The target is the substrate-binding protein of a bacterial amino acid ABC transporter. Its site for the 77-residue helical minibinder studied here is made up largely of strands and adjoining loops.

Target sequence: MRRVKKISKLLGLGLCALGLSVLSQSASADVLNDIVKRGELRVAVQTQGPPVSFVDKNGERTGFAIEVVKMMAKDMGVELKLLDYDWKGLIPAVNSGKADFLAADMTPNAKRTLVLSFTEPYLYSDVVLYSKKKQPFQKWQDVCKKGFSIGVVQGSSNVGLLKKLCPDTTIKEFAGGGPAVAQAVAADRADAGINDIASAAGYMVEYTDFKILDGAPKRWPLSFATRPDEHHLLRWMDNYFMLIRNDGRLEKLADYWMRGPVWKKDH

Starting binder sequence: MEEELARITARVEEILASGPDGIVLAIQYLAKQMRKAKREGKEDLKAALFALLQAVPADDVQRAIERGEEYMTLEYR

Predicted structure:
Amino acid sequence: MRRVKKISKLLGLGLCALGLSVLSQSASADVLNDIVKRGELRVAVQTQGPPVSFVDKNGERTGFAIEVVKMMAKDMGVELKLLDYDWKGLIPAVNSGKADFLAADMTPNAKRTLVLSFTEPYLYSDVVLYSKKKQPFQKWQDVCKKGFSIGVVQGSSNVGLLKKLCPDTTIKEFAGGGPAVAQAVAADRADAGINDIASAAGYMVEYTDFKILDGAPKRWPLSFATRPDEHHLLRWMDNYFMLIRNDGRLEKLADYWMRGPVWKKDH
Amino acid sequence: MEEELARITARVEEILASGPDGIVLAIQYLAKQMRKAKREGKEDLKAALFALLQAVPADDVQRAIERGEEYMTLEYR
């Protein structure tokens, strides 16, 4: 009788504990359900990184990633909240939970995948160097000599790339994104700049005394990224990119924003 | 226009000096002022503010150089 009474009390307490454990576990694992319930998608974007995310000539936030996440929020049936950061602030914004994901055309690599989950690449972009036309450079390797400097976006994949491919060149990192690098080149504070071809093409329109150097030292895959444990959201985004690729919307956005300077007329 | 641009420029300089988020906050402030200028039909002011916005990212580097700091020459050699 003493064991049966203890077993019955333990089973009653065990059922309560199991119920509490189930509720606790189900509440912690699915930000996509939280997005839908609260009615708001929170996206970390780069504060000034044309043509991906930037403030245009009218003071409006726009770009390739901005148009994609607008479509995502619409198709989820939620409001969009954009949270802009410097490049180095994007990963902390996601991992602190301030943003649900980052949308900044970020390149996956082994180090970043320790702290983020990336979508399958939705586009690829060539990396190029650019300089003033007065510079003696013809190909990107011509800059990789002692006595020259290359401007690069602080914390970008291009920092590590340049350290590997151009070890004798001075690397100058700029916190203000691609525009800061281009301005530094224009002011002779760096001999060349490095960025993706879409960004560099935009600078050729703005700075008519610039040239793009021959060759591409790298081609980077472009992705969005979530916290490591947000598998449902990540899969939703991978499926979403497949759907907008198949219906032609992804290619239309890429043509306008990522494959030439057409966007500069309007922005 | 010159007086309004000067006030906005001074405010941008204060924001840039306010801490590590100064660039982001300055861009947000300028974006708001540009939208206001557009609503008020002040196209010349909007264009001047956009030029200032494009220069904001470079001001941190330029200010360090002007103060005689060697962070560009020591950190980026």
């Amino acid at each position: 009788m003493r064991r049966v009474k203890k077993i019955s009390k333990l089973l009653g307490l065990g059922l309560c504990a199991l119920g509490l454990s189930v509720l606790s576990q189900s509440a912690s694992a699915d930000v996509l359900n939280d997005i839908v319930k609260r009615g708001e998608l929170r996206v970390a974007v780069q504060t000034q990184g044309p043509p991906v995310s930037f403030v245009d000539k009218n003071g409006e936030r726009t770009g390739f990633a901005i148009e994609v996440v607008k479509m995502m929020a619409k198709d989820m049936g939620v409001e969009l909240k954009l949270l802009d950061y410097d490049w180095k602030g994007l990963i902390p914004a996601v991992n602190s939970g301030k943003a649900d994901f980052l949308a900044a055309d970020m390149t996956p690599n082994a180090k970043r995948t320790l702290v983020l989950s990336f979508t399958e690449p939705y586009l690829y972009s060539d990396v190029v160097l650019y300089s003033k036309k007065k510079q003696p450079f013809q190909k990107w390797q011509d800059v990789c000599k002692k006595g020259f400097s290359i401007g690069v976006v602080q914390g970008s994949s291009n920092v590590g790339l340049l350290k590997k491919l151009c070890p004798d060149t001075t690397i100058k990192e700029f916190a203000g994104g691609g525009p800061a690098v281009a301005q530094a080149v224009a002011a002779d504070r760096a001999d060349a700049g490095i960025n993706d071809i879409a960004s560099a093409a935009g600078y050729m329109v703005e700075y008519t005394d610039f040239k793009i150097l021959d060759g591409a030292p790298k081609r980077w895959p472009l992705s969005f990224a979530t916290r490591p444990d947000e598998h449902h959201l990540l899969r939703w985004m991978d499926n979403y990119f497949m759907l907008i690729r198949n219906d032609g919307r992804l290619e239309k956005l890429a043509d306008y924003w990522m494959r030439g300077p057409v966007w500069k007329k309007d922005h | 226009m010159e007086e309004e641009l000067a006030r906005i420029t001074a405010r941008v300089e204060e924001i840039l000096a306010s801490g590590p988020d100064g660039i982001v906050l300055a861009i947000q402030y300028l974006a708001k002022q540009m939208r206001k200028a557009k609503r008020e039909g002040k196209e010349d002011l909007k264009a001047a503010l956009f030029a200032l916005l494009q220069a904001v990212p470079a001001d941190d580097v330029q200010r360090a150089i002007e103060r005689g700091e060697e962070y560009m020459t020591l950190e980026y050699r």

At the outset, the binder's second and third helices lie against target residues Thr47 and Gln48, Val55 to Glu60, and Asp84 to Asp86. All structures and changes in binding are computed rather than measured. Each design is made from and compared with the reference, the best binder so far.

The first design, K46N, changes a third-helix lysine that hydrogen-bonds to target Asn58. With K46N in place, the binder is predicted to underperform the reference by a wide margin. No reliable binding pose emerges, perhaps because asparagine is too short to keep the hydrogen bond.

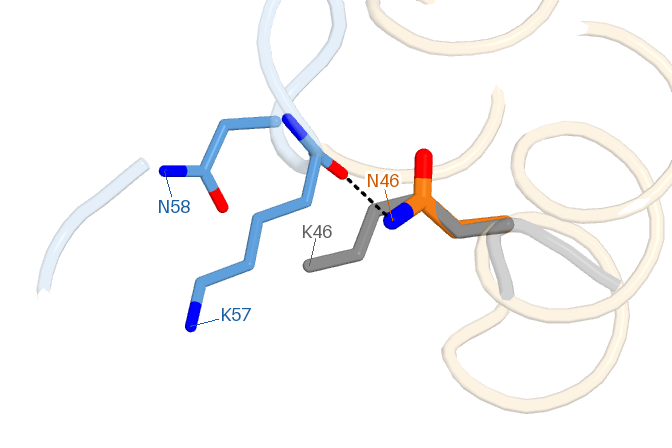
K46N beside target Lys57 and Asn58, with the old side chain gray, the new one orange and target residues blue. Here and below, any dashes link polar atoms that lie close in one sampled model; the text goes by what most predictions agree on, which may be fewer bonds.

In the second helix, A31L replaces an alanine resting on target Val55 and Gly59. It would seem that this leaves predicted affinity far lower. The binder cannot be placed with confidence, which suggests that leucine lacks room where the helix approaches so closely.

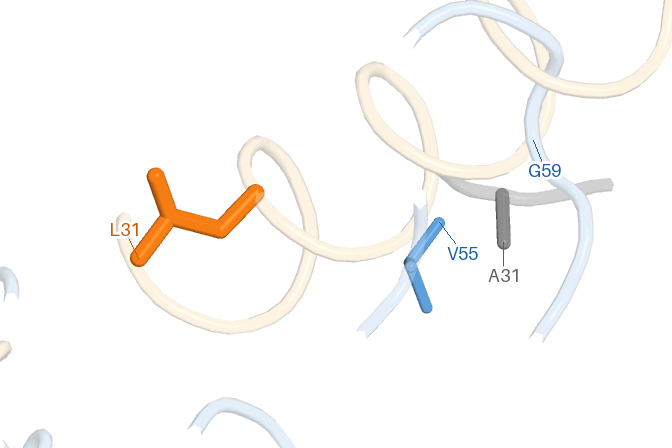
A31L laid onto the reference pose, with target Val55 and Gly59.

V24L lengthens a second-helix valine that contacts target Thr47, Asp84, Tyr85 and Asp86. For this binder, the change greatly hinders modelled binding. Leucine keeps only Asp84, and the pose shifts, bringing binder Ile27 onto target Thr47. The compact valine probably fits this surface better.

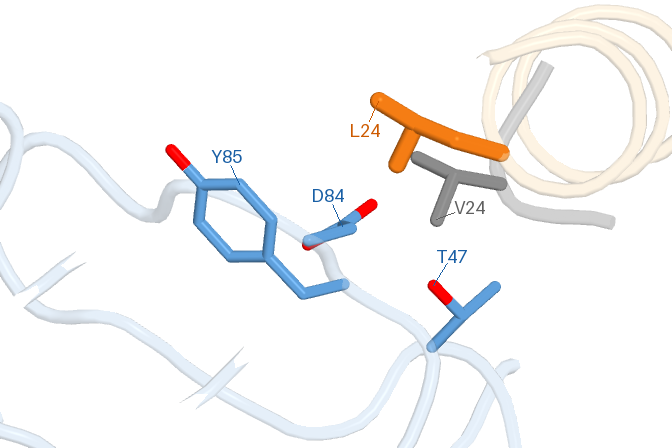
V24L with target Thr47, Asp84 and Tyr85, the old binder laid onto the new pose.

The next design pairs Q28Y with F50H. Binder Gln28, in the second helix, hydrogen-bonds to target Asp84, while Phe50, in the third, lies against target Asp56 and Lys57. Given both changes, the design is expected to fall far short of the reference. It has no dependable pose; a lost hydrogen bond, poorer packing by the more polar histidine, or both could be responsible.

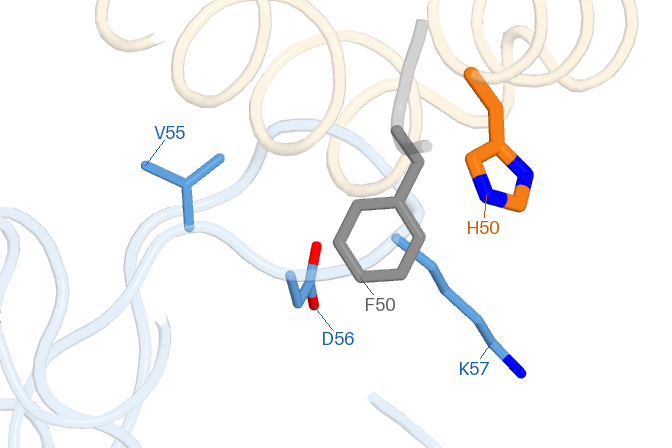
F50H laid onto the reference pose, with target Val55, Asp56 and Lys57.

R35H alters a second-helix arginine that lies along target Gly59 and Glu60 and hydrogen-bonds to the Gly59 backbone. This change sharply weakens computed affinity. The binder's placement becomes uncertain, plausibly because histidine cannot reach the backbone as arginine does.

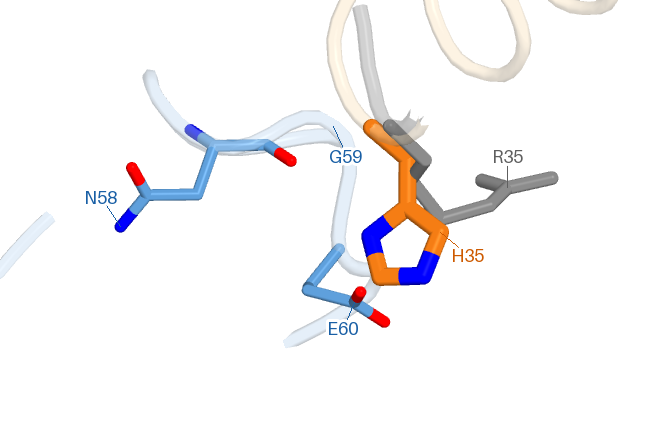
R35H laid onto the reference pose, with target Asn58, Gly59 and Glu60.

L53S and M72W come together. Binder Leu53, in the third helix, covers target Gln48 and Val55, whereas Met72, in the fourth, has no consistent partner. In this design, the predicted interaction is much weakened. No convincing complex forms. Loss of nonpolar cover over Val55 is a likely cause, although the tryptophan may contribute.

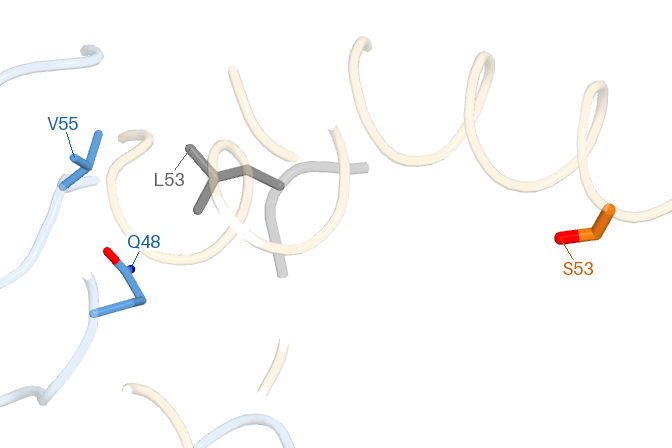
L53S laid onto the reference pose, with target Gln48 and Val55.

I23F and M72R change second- and fourth-helix residues, neither in steady contact with the target. With these in place, the binder is predicted to outbind the starting design, and it becomes the reference. Phe23 settles against target Thr47 and Gly176, and a shift in pose lets binder Ile27 take over Val24's contact with Thr47. Arg72 finds no steady partner. The added aromatic packing may help, but the two changes are not tested separately.

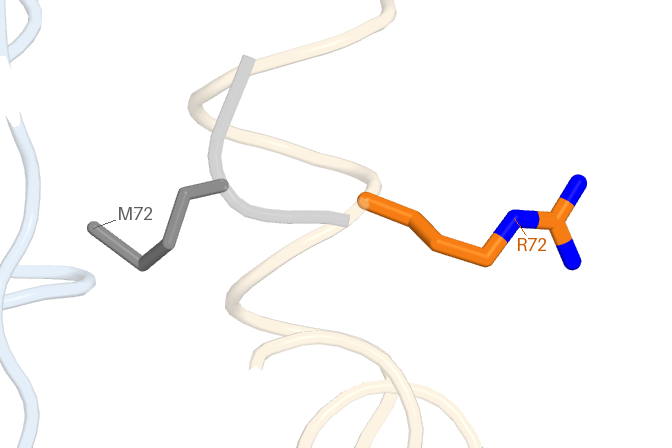
M72R, with the old binder laid onto the new pose and no target residue near enough to draw.

F23D then puts an acid in place of the ring that touches target Thr47 and Gly176. This appears to leave predicted affinity about where it was, and the change is not kept. Asp23 makes no lasting contact, while the binder shifts and its Asp59 meets target Asp86. Either that contact compensates, or the ring matters less than its packing suggests.

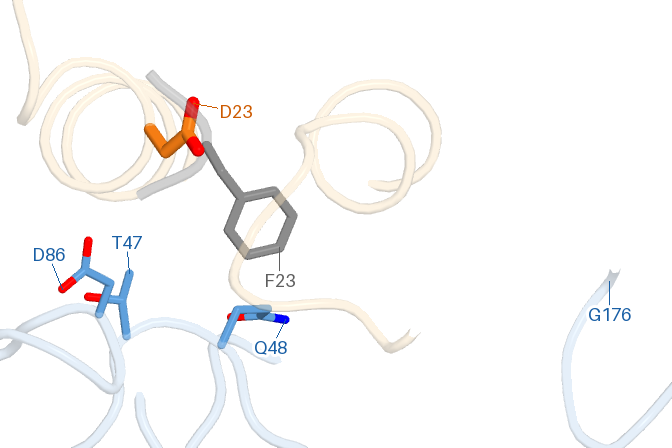
F23D with target Thr47, Gln48, Asp86 and Gly176.

F23Q replaces the same ring, alongside K38E at a second-helix lysine that leans on target Asn58. For this binder, the pair severely hinders modelled binding. Gln23 only grazes target Ala175 and Gly176, and Glu38 scarcely reaches Asn58. In the shifted pose, binder Gln54 forms a backbone hydrogen bond with target Gln183, and binder Gln62 meets target Phe174. Since position 23 tolerates aspartate, suspicion falls on the charge reversal at 38, near a stretch bearing target Asp56 and Glu60, though it is not isolated.

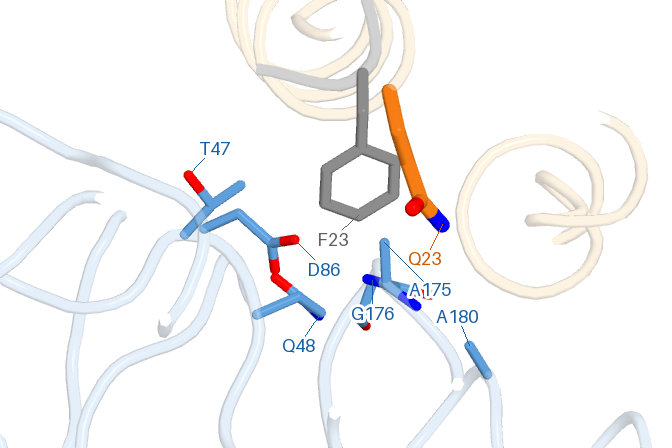
F23Q with nearby target residues, including Thr47, Ala175 and Gly176.

Y71Q changes a binder loop tyrosine that rests on target Lys88. Given this change, the design is expected to roughly equal the reference, which stands. The pose shifts and Gln71 merely brushes target Gln154, so the tyrosine's contact seems dispensable.

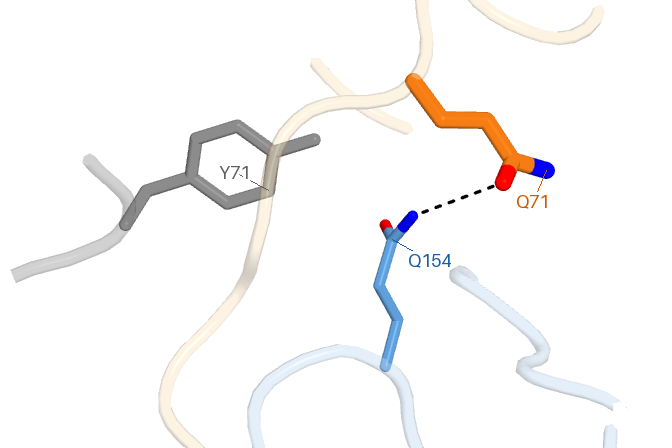
Y71Q with target Gln154, the old binder laid onto the new pose.

A31I and K46T revisit the alanine on target Val55 and Gly59 and the lysine bonded to target Asn58. Together they greatly weaken computed affinity. No trustworthy pose remains. Crowding at 31 and lost reach at 46 would each agree with the earlier single changes.

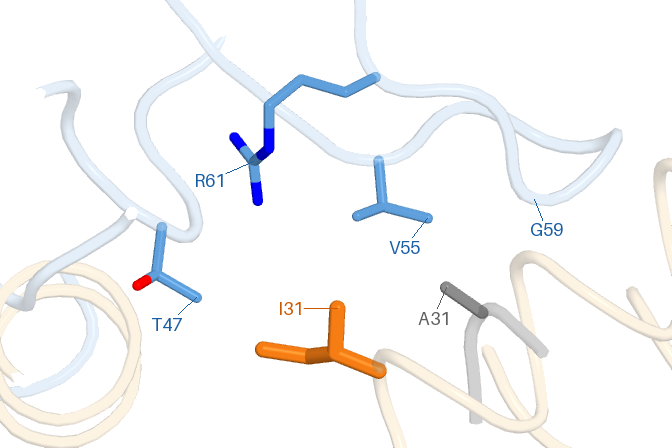
A31I laid onto the reference pose, with target Thr47, Val55, Gly59 and Arg61.

A31L, at the same alanine, now accompanies A55L, at a third-helix alanine that lightly touches target Gln183. In this design, the predicted interaction is far weaker. The binder again lacks a reliable pose. A31L alone has that effect on the starting binder, so little can be inferred about A55L.

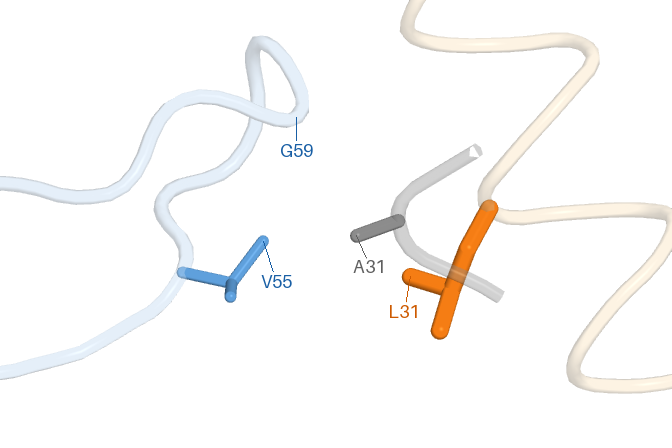
A31L with target Val55 and Gly59.

A64M and I65V alter third-helix residues with no persistent target contact. With both in place, the binder is predicted to roughly match the reference, and neither is retained. Although the pose shifts, the new side chains also lack steady partners, which probably explains the indifference.

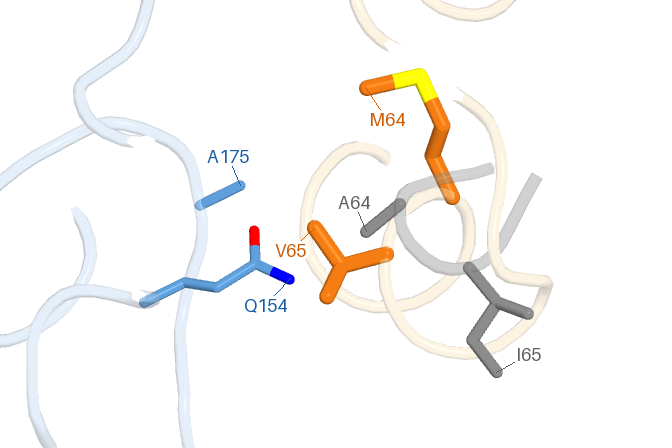
A64M and I65V with target Gln154 and Ala175, the old binder laid onto the new pose.

P57H replaces a third-helix proline that likewise has no steady target contact. It would seem that this leaves predicted affinity higher, and the change is kept. His57 lies against target Gln48 and hydrogen-bonds to its backbone. As the pose shifts, binder Glu69 gains a salt bridge with target Lys88, while binder Gln28 loses its packing on target Asp84 but keeps the hydrogen bond. The gain plausibly reflects the new polar contacts, and removing proline may also steady the helix.

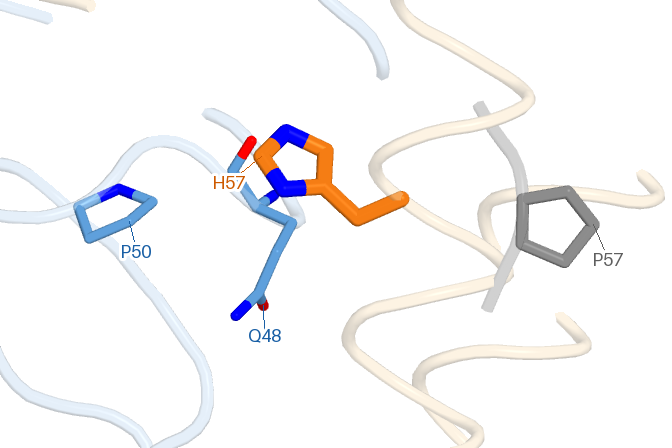
P57H with target Gln48 and Pro50, the old binder laid onto the new pose.

This design, carrying I23F, P57H and M72R, is the best overall, and it is predicted to bind far better than the starting binder. In its confidently modelled interface, binder Glu70 also forms a salt bridge with target Arg112, and binder Arg72 now rests on target Trp87 and hydrogen-bonds to the backbone of target Asp105.

Final binder sequence: MEEELARITARVEEILASGPDGFVLAIQYLAKQMRKAKREGKEDLKAALFALLQAVHADDVQRAIERGEEYRTLEYR

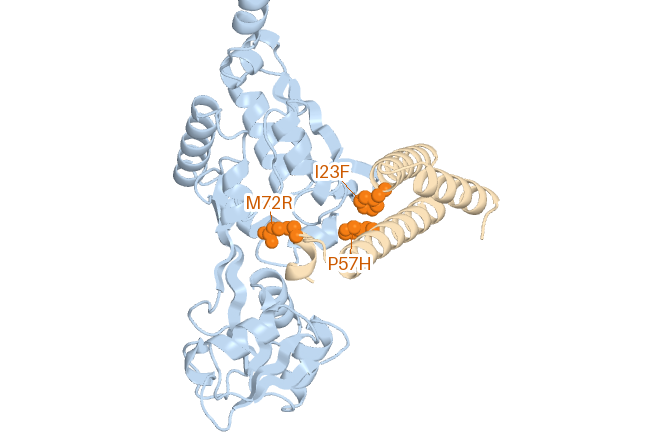
The final complex, with the target pale blue, the binder pale orange and the side chains from I23F, P57H and M72R as orange spheres.

The predictions favor a binder that fits closely around target Val55 to Glu60. This calls for a small residue at binder position 31, nonpolar packing from Ile27, Met34, Phe50 and Leu53, and long, basic side chains at 35, 46 and probably 38. Beside target Asp84, they favor a compact valine at 24 and, less certainly, a hydrogen-bonding glutamine at 28. Histidine at 57 extends the interface to the target's Gln48 backbone, and Phe23 with Arg72 is favored as a pair, although 23 also accepts aspartate. Binder positions 64, 65 and 71 tolerate the changes tried. The changes to avoid are added bulk at 24 or 31, shorter side chains at 35 or 46, and probably an acid at 38 or a small polar residue at 53.